The target was the UPF0342 protein BR63_02195, from Clostridia.

Target sequence: MVYDKAHELAKALRFSPEYRQFKEAKEKISRNPESQKILEDFHKKQLEIQTMQMLGKEIPPEKMREYEKMSEILNYHPSVREFLQAEYKIAQMFADIQKILAEALDLELPKNE

Starting minibinder: SSERISALRAQILFRLEFIADQDGGSEKGLKELKEYIESLLDAMGPDTPPEVRRMLRSVLREVERMIAAAEARQ

The two are predicted to dock like this:
């Protein structure tokens, strides 16, 4: 049955190394306000740049330099760097699964309503 | 491309889970994210591909729902 398979997939995700690494990294960051602030600043810049890339817009060199500077700061904050790596991995896995489902039905993933 | 759009949406969703789990700061972080998404939508002209705008509005709707839920719990 389709729903039995969906529950099996959800369980596999829940117990995946990618999800475990994400939860562990999240817990470590949640205990450190300095790390949380650095993460927040990085996420804001990251979102802005990723959106410009999606739109095909040129990223102003000054904005790219700000992003690179923040990326260098992460070398001094390994818990934040680990969180970002874990976040990327689980998000990529989730997006890959959504793509598999959409392609099975000949769909682009539609908007949620 | 739709793959890049889907990947970004997934990344934002996991970011939202992190923000929602933080004590005392979740509503503020959600409002800051809301403001950033709104500024991105404002920076997009009418020539913006509709799927990018639609994705950002979908995320914005979810953020607004989470803010409302956080306010109800205070």
């Amino acid at each position: 049955m389709v729903y039995d398979k969906a529950h099996e997939l959800a369980k596999a995700l829940r117990f995946s190394p990618e999800y475990r690494q994400f939860k562990e990294a999240k817990e470590k960051i949640s205990r450190n306000p300095e790390s949380q602030k650095i993460l927040e600043d990085f996420h804001k810049k990251q979102l802005e740049i990723q959106t410009m890339q999606m739109l095909g817009k040129e990223i102003p060199p000054e904005k790219m330099r700000e992003y690179e500077k923040m990326s260098e700061i992460l070398n001094y904050h390994p818990s934040v760097r680990e969180f970002l790596q874990a976040e990327y991995k689980i998000a990529q896995m989730f997006a890959d699964i959504q793509k598999i489902l959409a392609e099975a039905l000949d769909l682009e993933l539609p908007k949620n309503e | 491309s739709s793959e890049r759009i889907s990947a970004l949406r997934a990344q934002i969703l996991f970011r939202l889970e992190f923000i929602a789990d933080q004590d005392g700061g979740s509503e503020k972080g959600l409002k800051e994210l809301k403001e950033y998404i709104e500024s991105l939508l404002d920076a997009m002209g009418p020539d913006t591909p509709p799927e990018v705008r639609r994705m950002l509005r979908s995320v914005l709707r979810e953020v607004e729902r989470m803010i409302a839920a956080a306010e109800a719990r205070q």

Every structure and outcome here reflects how a prediction saw the interface, and none was measured in a laboratory.

## Candidate 1: A10N

We began in the binder's first helix, where A10 rested against the target's A91, and the change was A10N. The calculation disfavored it, so the starting design remained the running best. The candidate could not be placed reliably on the target, leaving no new contacts to read. Perhaps the larger, polar asparagine fitted poorly where two methyl groups had met.

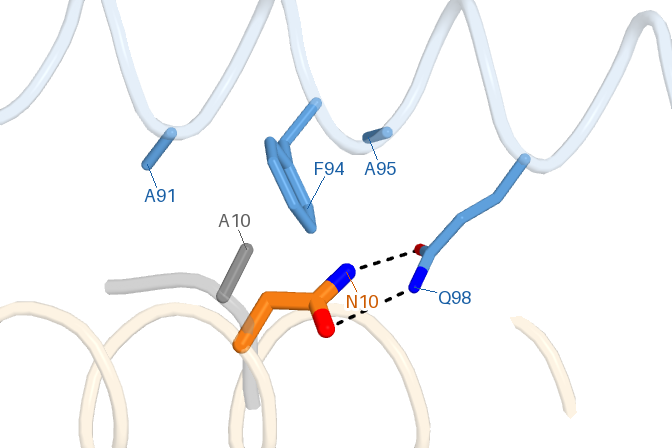
A10N near target A91, F94, A95 and Q98, with the old side chain in gray, the new one in orange and target residues in blue. The close-ups each come from a single predicted structure, whose polar contacts are dashed; a bond that most other predictions lack is treated as absent in the text.

## Candidate 2: R9M

Next door, the binder's R9 only grazed target Q98 and N112. Replacing it with methionine, R9M, was predicted to be deleterious. No dependable arrangement of the two proteins emerged, and the arginine's faint contacts did not explain why.

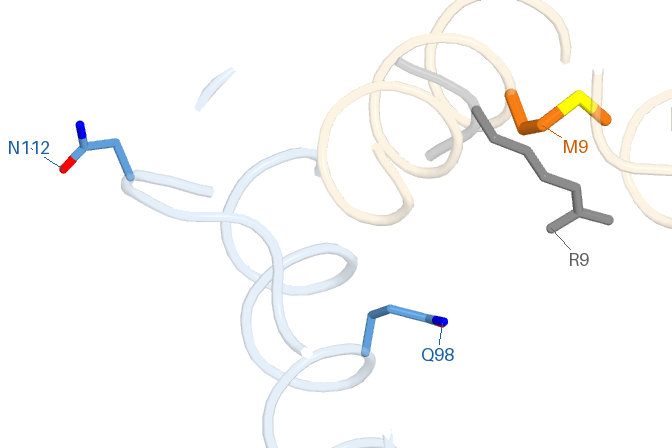
R9M beside target Q98 and N112.

## Candidate 3: R9Y

R9Y put an aromatic ring in place of the same arginine, at the fringe of target Q98 and N112. This too was disfavored, and the binding geometry was again uncertain. Both replacements removed a positive charge, so charge may have mattered here, though the contacts could not establish that.

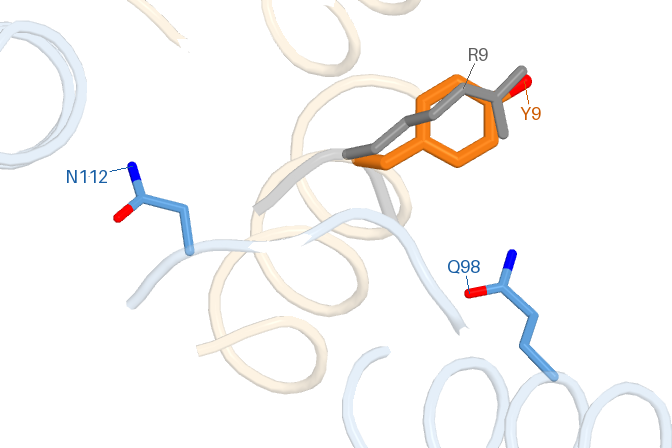
R9Y beside target Q98 and N112.

## Candidate 4: R15I

Farther along the first helix, R15 lay against target H43 and hydrogen-bonded to both H43 and Q46. The change R15I was disfavored by the calculation, which found no trustworthy placement for the binder. An isoleucine side chain is shorter and cannot form hydrogen bonds, so the loss of those polar links was a plausible cause.

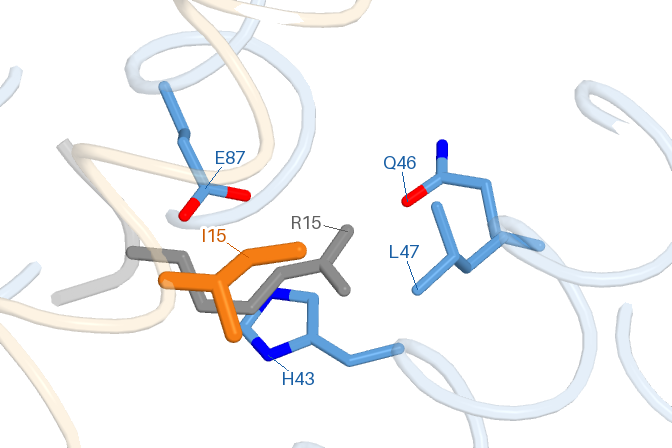
R15I with target H43, Q46, L47 and E87.

## Candidate 5: Y36Q

In the binder's second helix, Y36 made only glancing contact with target K44, and Y36Q exchanged its ring for a flexible amide. The calculation strongly favored this candidate, which became the running best. Q36 nestled against target K44 and L47 and hydrogen-bonded to the backbone of K44. That well-placed bond probably accounted for much of the gain, which came even though binder D21 stopped packing against target K26.

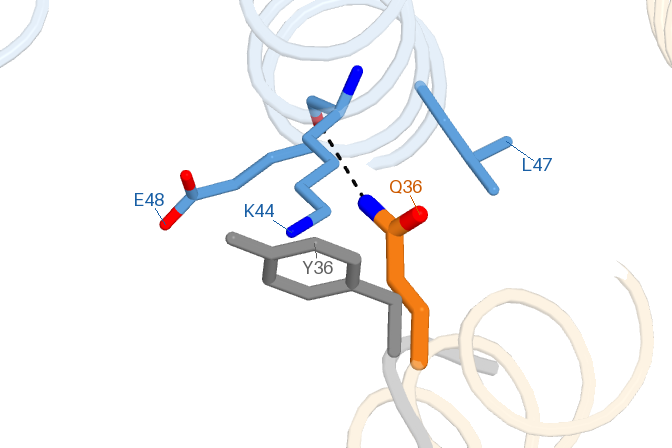
Y36Q alongside target K44, L47 and E48.

## Candidate 6: Q22L

With Y36Q carried forward, we came to the loop after the first helix, where binder Q22 just brushed the target's Q36. Q22L was predicted to be neutral and was not kept. The leucine did settle against that target glutamine, but a greasy contact with a polar side chain apparently offered little.

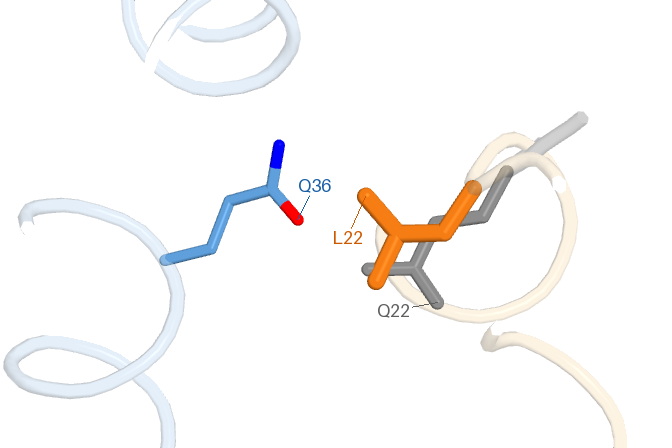
Q22L next to the target's Q36.

## Candidate 7: R15I with Y36Q

In the running best, R15 leaned on target H43 and hydrogen-bonded to its backbone. Tried in this setting, R15I was predicted to be deleterious. Isoleucine still touched H43 but lost the hydrogen bond. Elsewhere, binder Q11 gained a hydrogen bond to target E87, and binder E32 a salt bridge to target K44. These did not compensate, suggesting that arginine's polar tip mattered beyond simple packing.

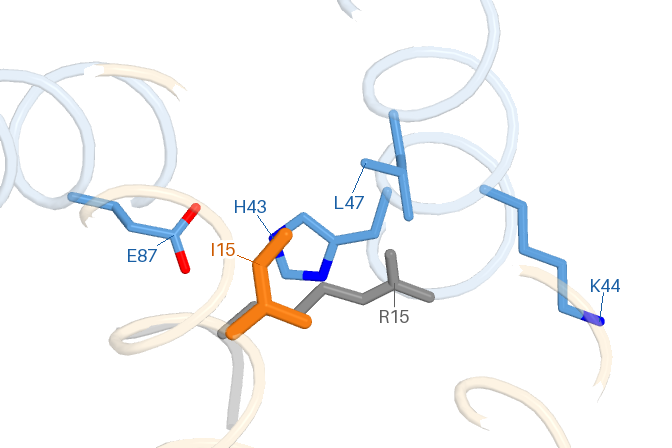
R15I among target H43, K44, L47 and E87.

## Candidate 8: F14V

F14, in the first helix, sat in a hydrophobic patch formed by target F22, I90, A91 and F94. Shrinking it with F14V was disfavored. Valine kept target F22, I90 and A91 and picked up E87, but no longer reached F94. The large ring probably filled this patch better and suited its aromatic neighbors.

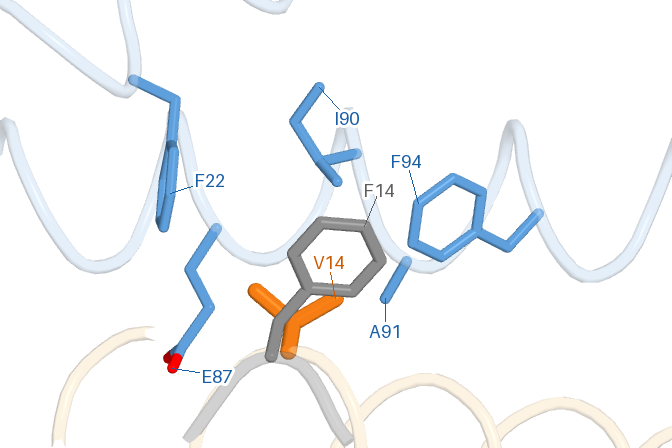
F14V surrounded by target F22, E87, I90, A91 and F94.

## Candidate 9: Q36L

Q36L returned to the second helix, replacing the glutamine that touched target K44 and L47 and bonded to the K44 backbone. The change was predicted to be strongly deleterious, and the glutamine stayed. Leucine contacted target K44, L47 and also E48, yet could not make the hydrogen bond. Since tyrosine had also lacked that bond and fared far worse than glutamine, the position seemed to reward a precisely placed polar group.

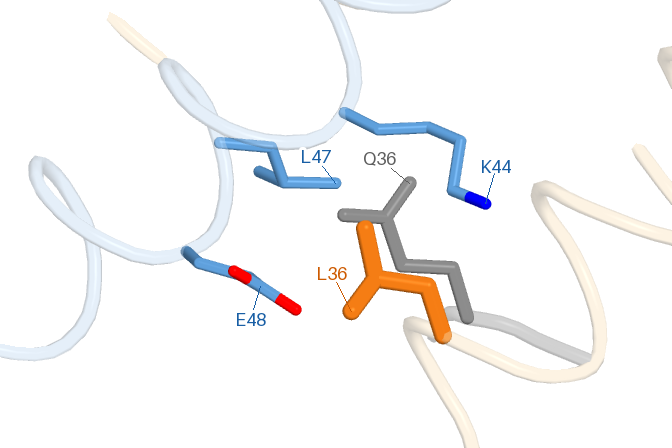
Q36L alongside target K44, L47 and E48.

## Candidate 10: E32Q

One turn away, binder E32 sat close to target E40, two negative charges side by side. E32Q removed the binder's charge. The calculation neither favored nor disfavored it, and the running best stood. Glutamine made only marginal contact with E40, so the repulsion had probably been mild, as it often is when flexible side chains can move apart.

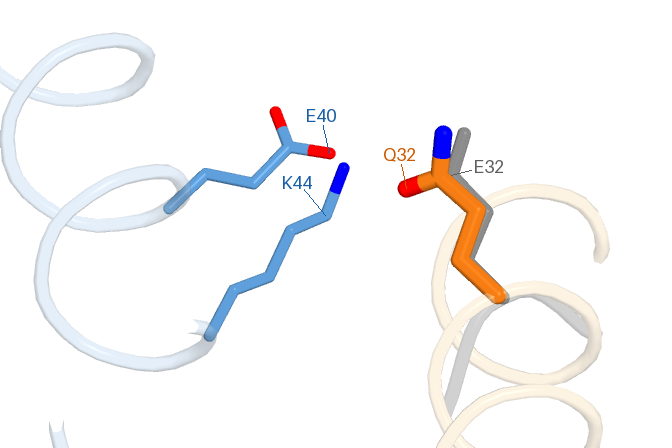
E32Q near target E40 and K44.

## Candidate 11: R54E

R54E reversed a charge in the binder's third helix, at a residue with no persistent target contact. It was predicted to be neutral and was left behind. The glutamate found no lasting partner either, which likely explained the indifference. Over in the first helix, E17 gained a salt bridge to target K23 and D21 packed against target K26, without net benefit.

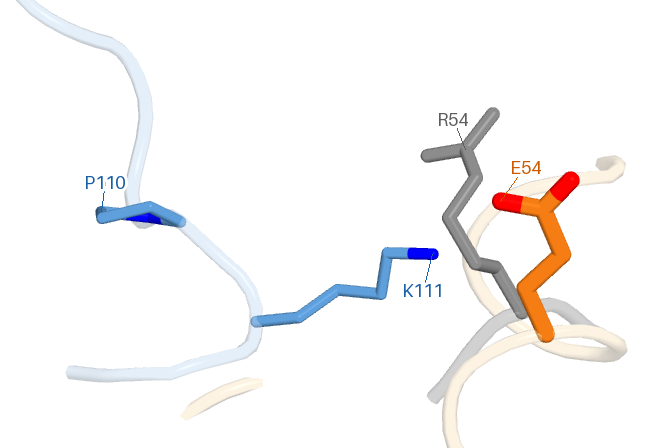
R54E shown with target P110 and K111.

## Candidate 12: F18A

F18, late in the first helix, spread its ring across target K26, I29, L39 and F83. F18A cut it back to a methyl group. The predicted effect was neutral, and the running best kept its phenylalanine. Alanine retained only target K26 and F83. The contacts did not explain why losing the others cost nothing evident; a residue with many neighbors can still be dispensable.

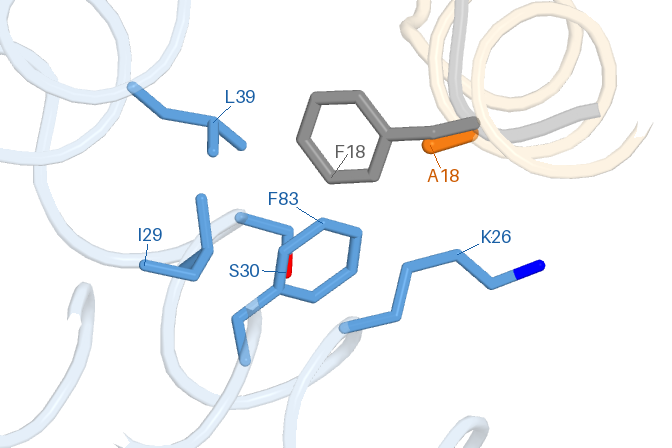
F18A amid target K26, I29, S30, L39 and F83.

## Candidate 13: L40Y

The second helix's L40 lay against target L47 and T51. Enlarging it with L40Y was disfavored by the calculation. Tyrosine kept both contacts, added target E48 and hydrogen-bonded to its backbone, while binder E17 gained a hydrogen bond to target Y19. However, binder V52 lost touch with target L55. The bulkier ring may have shifted the helices enough to outweigh the new bonds.

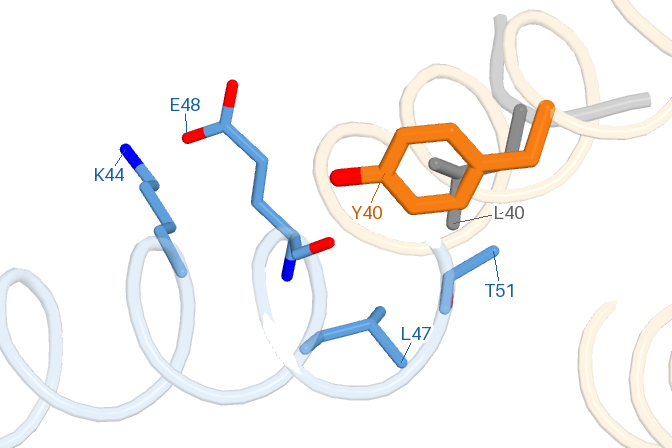
L40Y with target K44, L47, E48 and T51.

## Candidate 14: D21W

At the end of the first helix, D21 formed a salt bridge with target K26, and D21W swapped that small acid for a large aromatic group. The calculation strongly disfavored the change and gave no reliable picture of the complex. The lost charge pair, the added bulk or both could have been responsible.

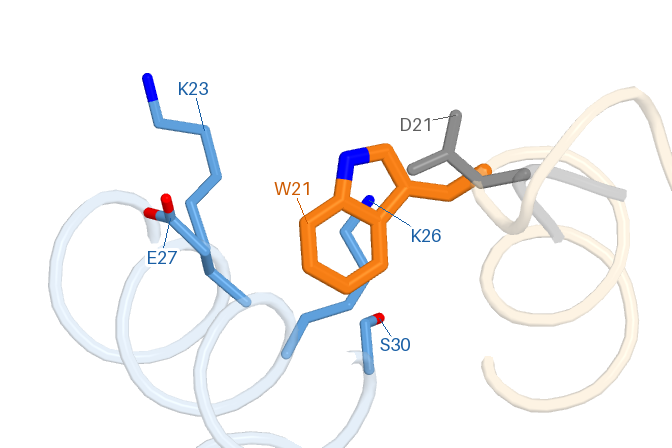
D21W, laid onto the earlier design's pose, near target K23, K26, E27 and S30.

## Candidate 15: S6R

Near the start of the first helix, S6 scarcely reached target A95. S6R was predicted to be beneficial, and it joined Y36Q in the running best. Arginine stretched along target Q98 and K99, so its length probably let it cover a surface beyond serine's reach.

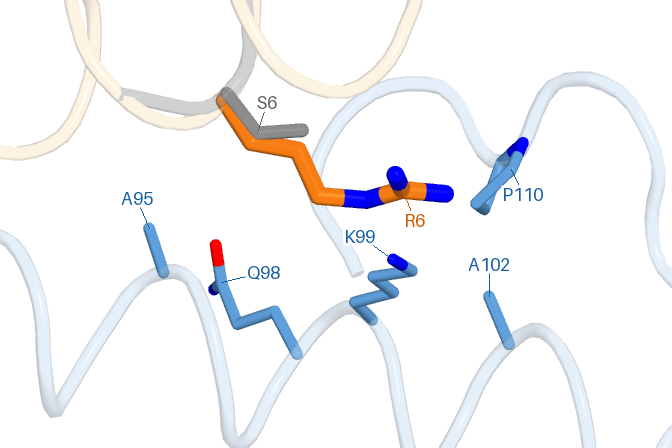
S6R with target A95, Q98, K99, A102 and P110.

## Candidate 16: A10N with S6R and Y36Q

Binder A10 still rested on target A91, now one helical turn from R6. In this background, A10N was again disfavored. Asparagine traded A91 for contact with target F94 and a hydrogen bond to target Q98, while R6 lost its packing against target K99. Both attempts were consistent with a tight spot that preferred a small residue.

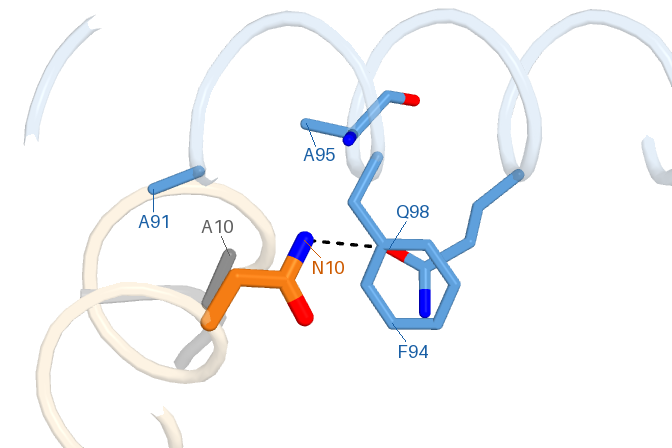
A10N near target A91, F94, A95 and Q98.

## Candidate 17: Q22L with S6R and Y36Q

The loop residue Q22 still only skimmed the target's Q36 when Q22L was retried. Once more the prediction was neutral, and the change was not retained. Leucine lay against that glutamine, and binder E17 gained a hydrogen bond to target Y19, but these contacts seemed to add little.

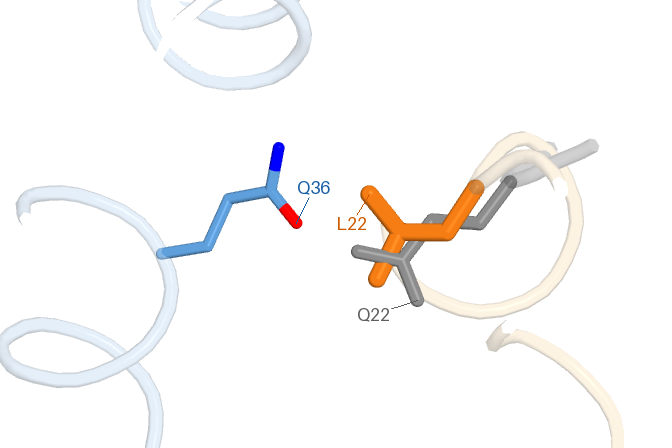
Q22L beside the target's Q36.

## Candidate 18: L56F

In the third helix, L56 had no consistent contact with the target, and L56F gave it a larger, aromatic side chain. This candidate was favored by the calculation and became the running best. Phenylalanine reached target L47 and T51, the same residues that binder L40 touched. Extending that nonpolar cluster apparently outweighed the lost contact between binder M44 and target L55.

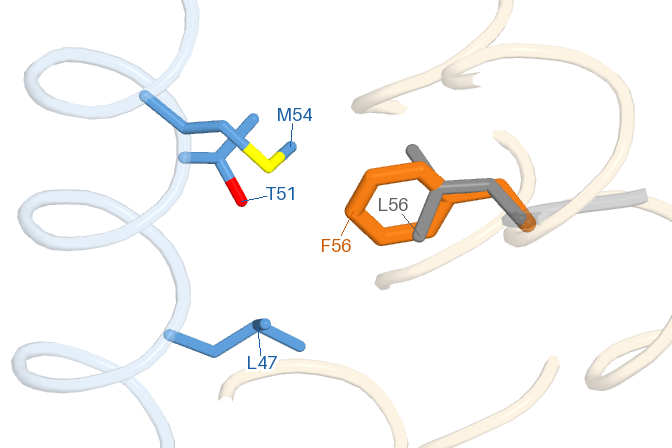
L56F with target L47, T51 and M54.

## The resulting design

The overall best carried S6R, Y36Q and L56F. The calculation strongly favored it over the starting design, and its interface was predicted with confidence.

Final sequence: SSERIRALRAQILFRLEFIADQDGGSEKGLKELKEQIESLLDAMGPDTPPEVRRMFRSVLREVERMIAAAEARQ

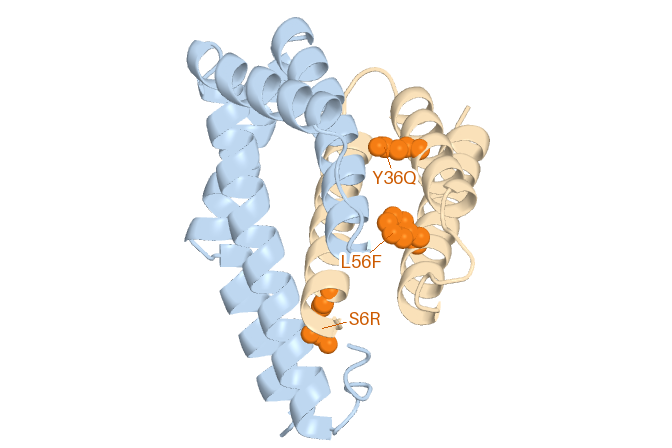
The whole final complex, with the target in pale blue, the binder in pale orange and the side chains changed by S6R, Y36Q and L56F as orange spheres.

## What this target wanted

The predictions favored nonpolar side chains over the target's stretch from L47 to L55. In the final design, binder I5, L8, I12, L40, V52 and F56 covered it, with phenylalanine preferred to leucine at 56 and leucine to tyrosine at 40. At the other hydrophobic patch, around target F22, A91 and F94, they favored a large ring at binder position 14 beside a small alanine at 10.

They also favored particular polar groups on the binder: glutamine at 36 and arginine at 15, bonding to the backbone of target K44 and H43 respectively, and aspartate over tryptophan at 21, opposite target K26. A long arginine suited position 6, where it lay along target Q98 and K99 and, in the final complex, formed a salt bridge with target E108. Arginine was preferred at 9 too, for unclear reasons. The changes tried at binder positions 18, 22, 32 and 54 made little difference.

The things to avoid, by these predictions, were replacing those polar anchors with hydrophobic residues, shrinking binder F14 and crowding positions 10 and 40, where even a new hydrogen bond did not make up for the packing that was lost.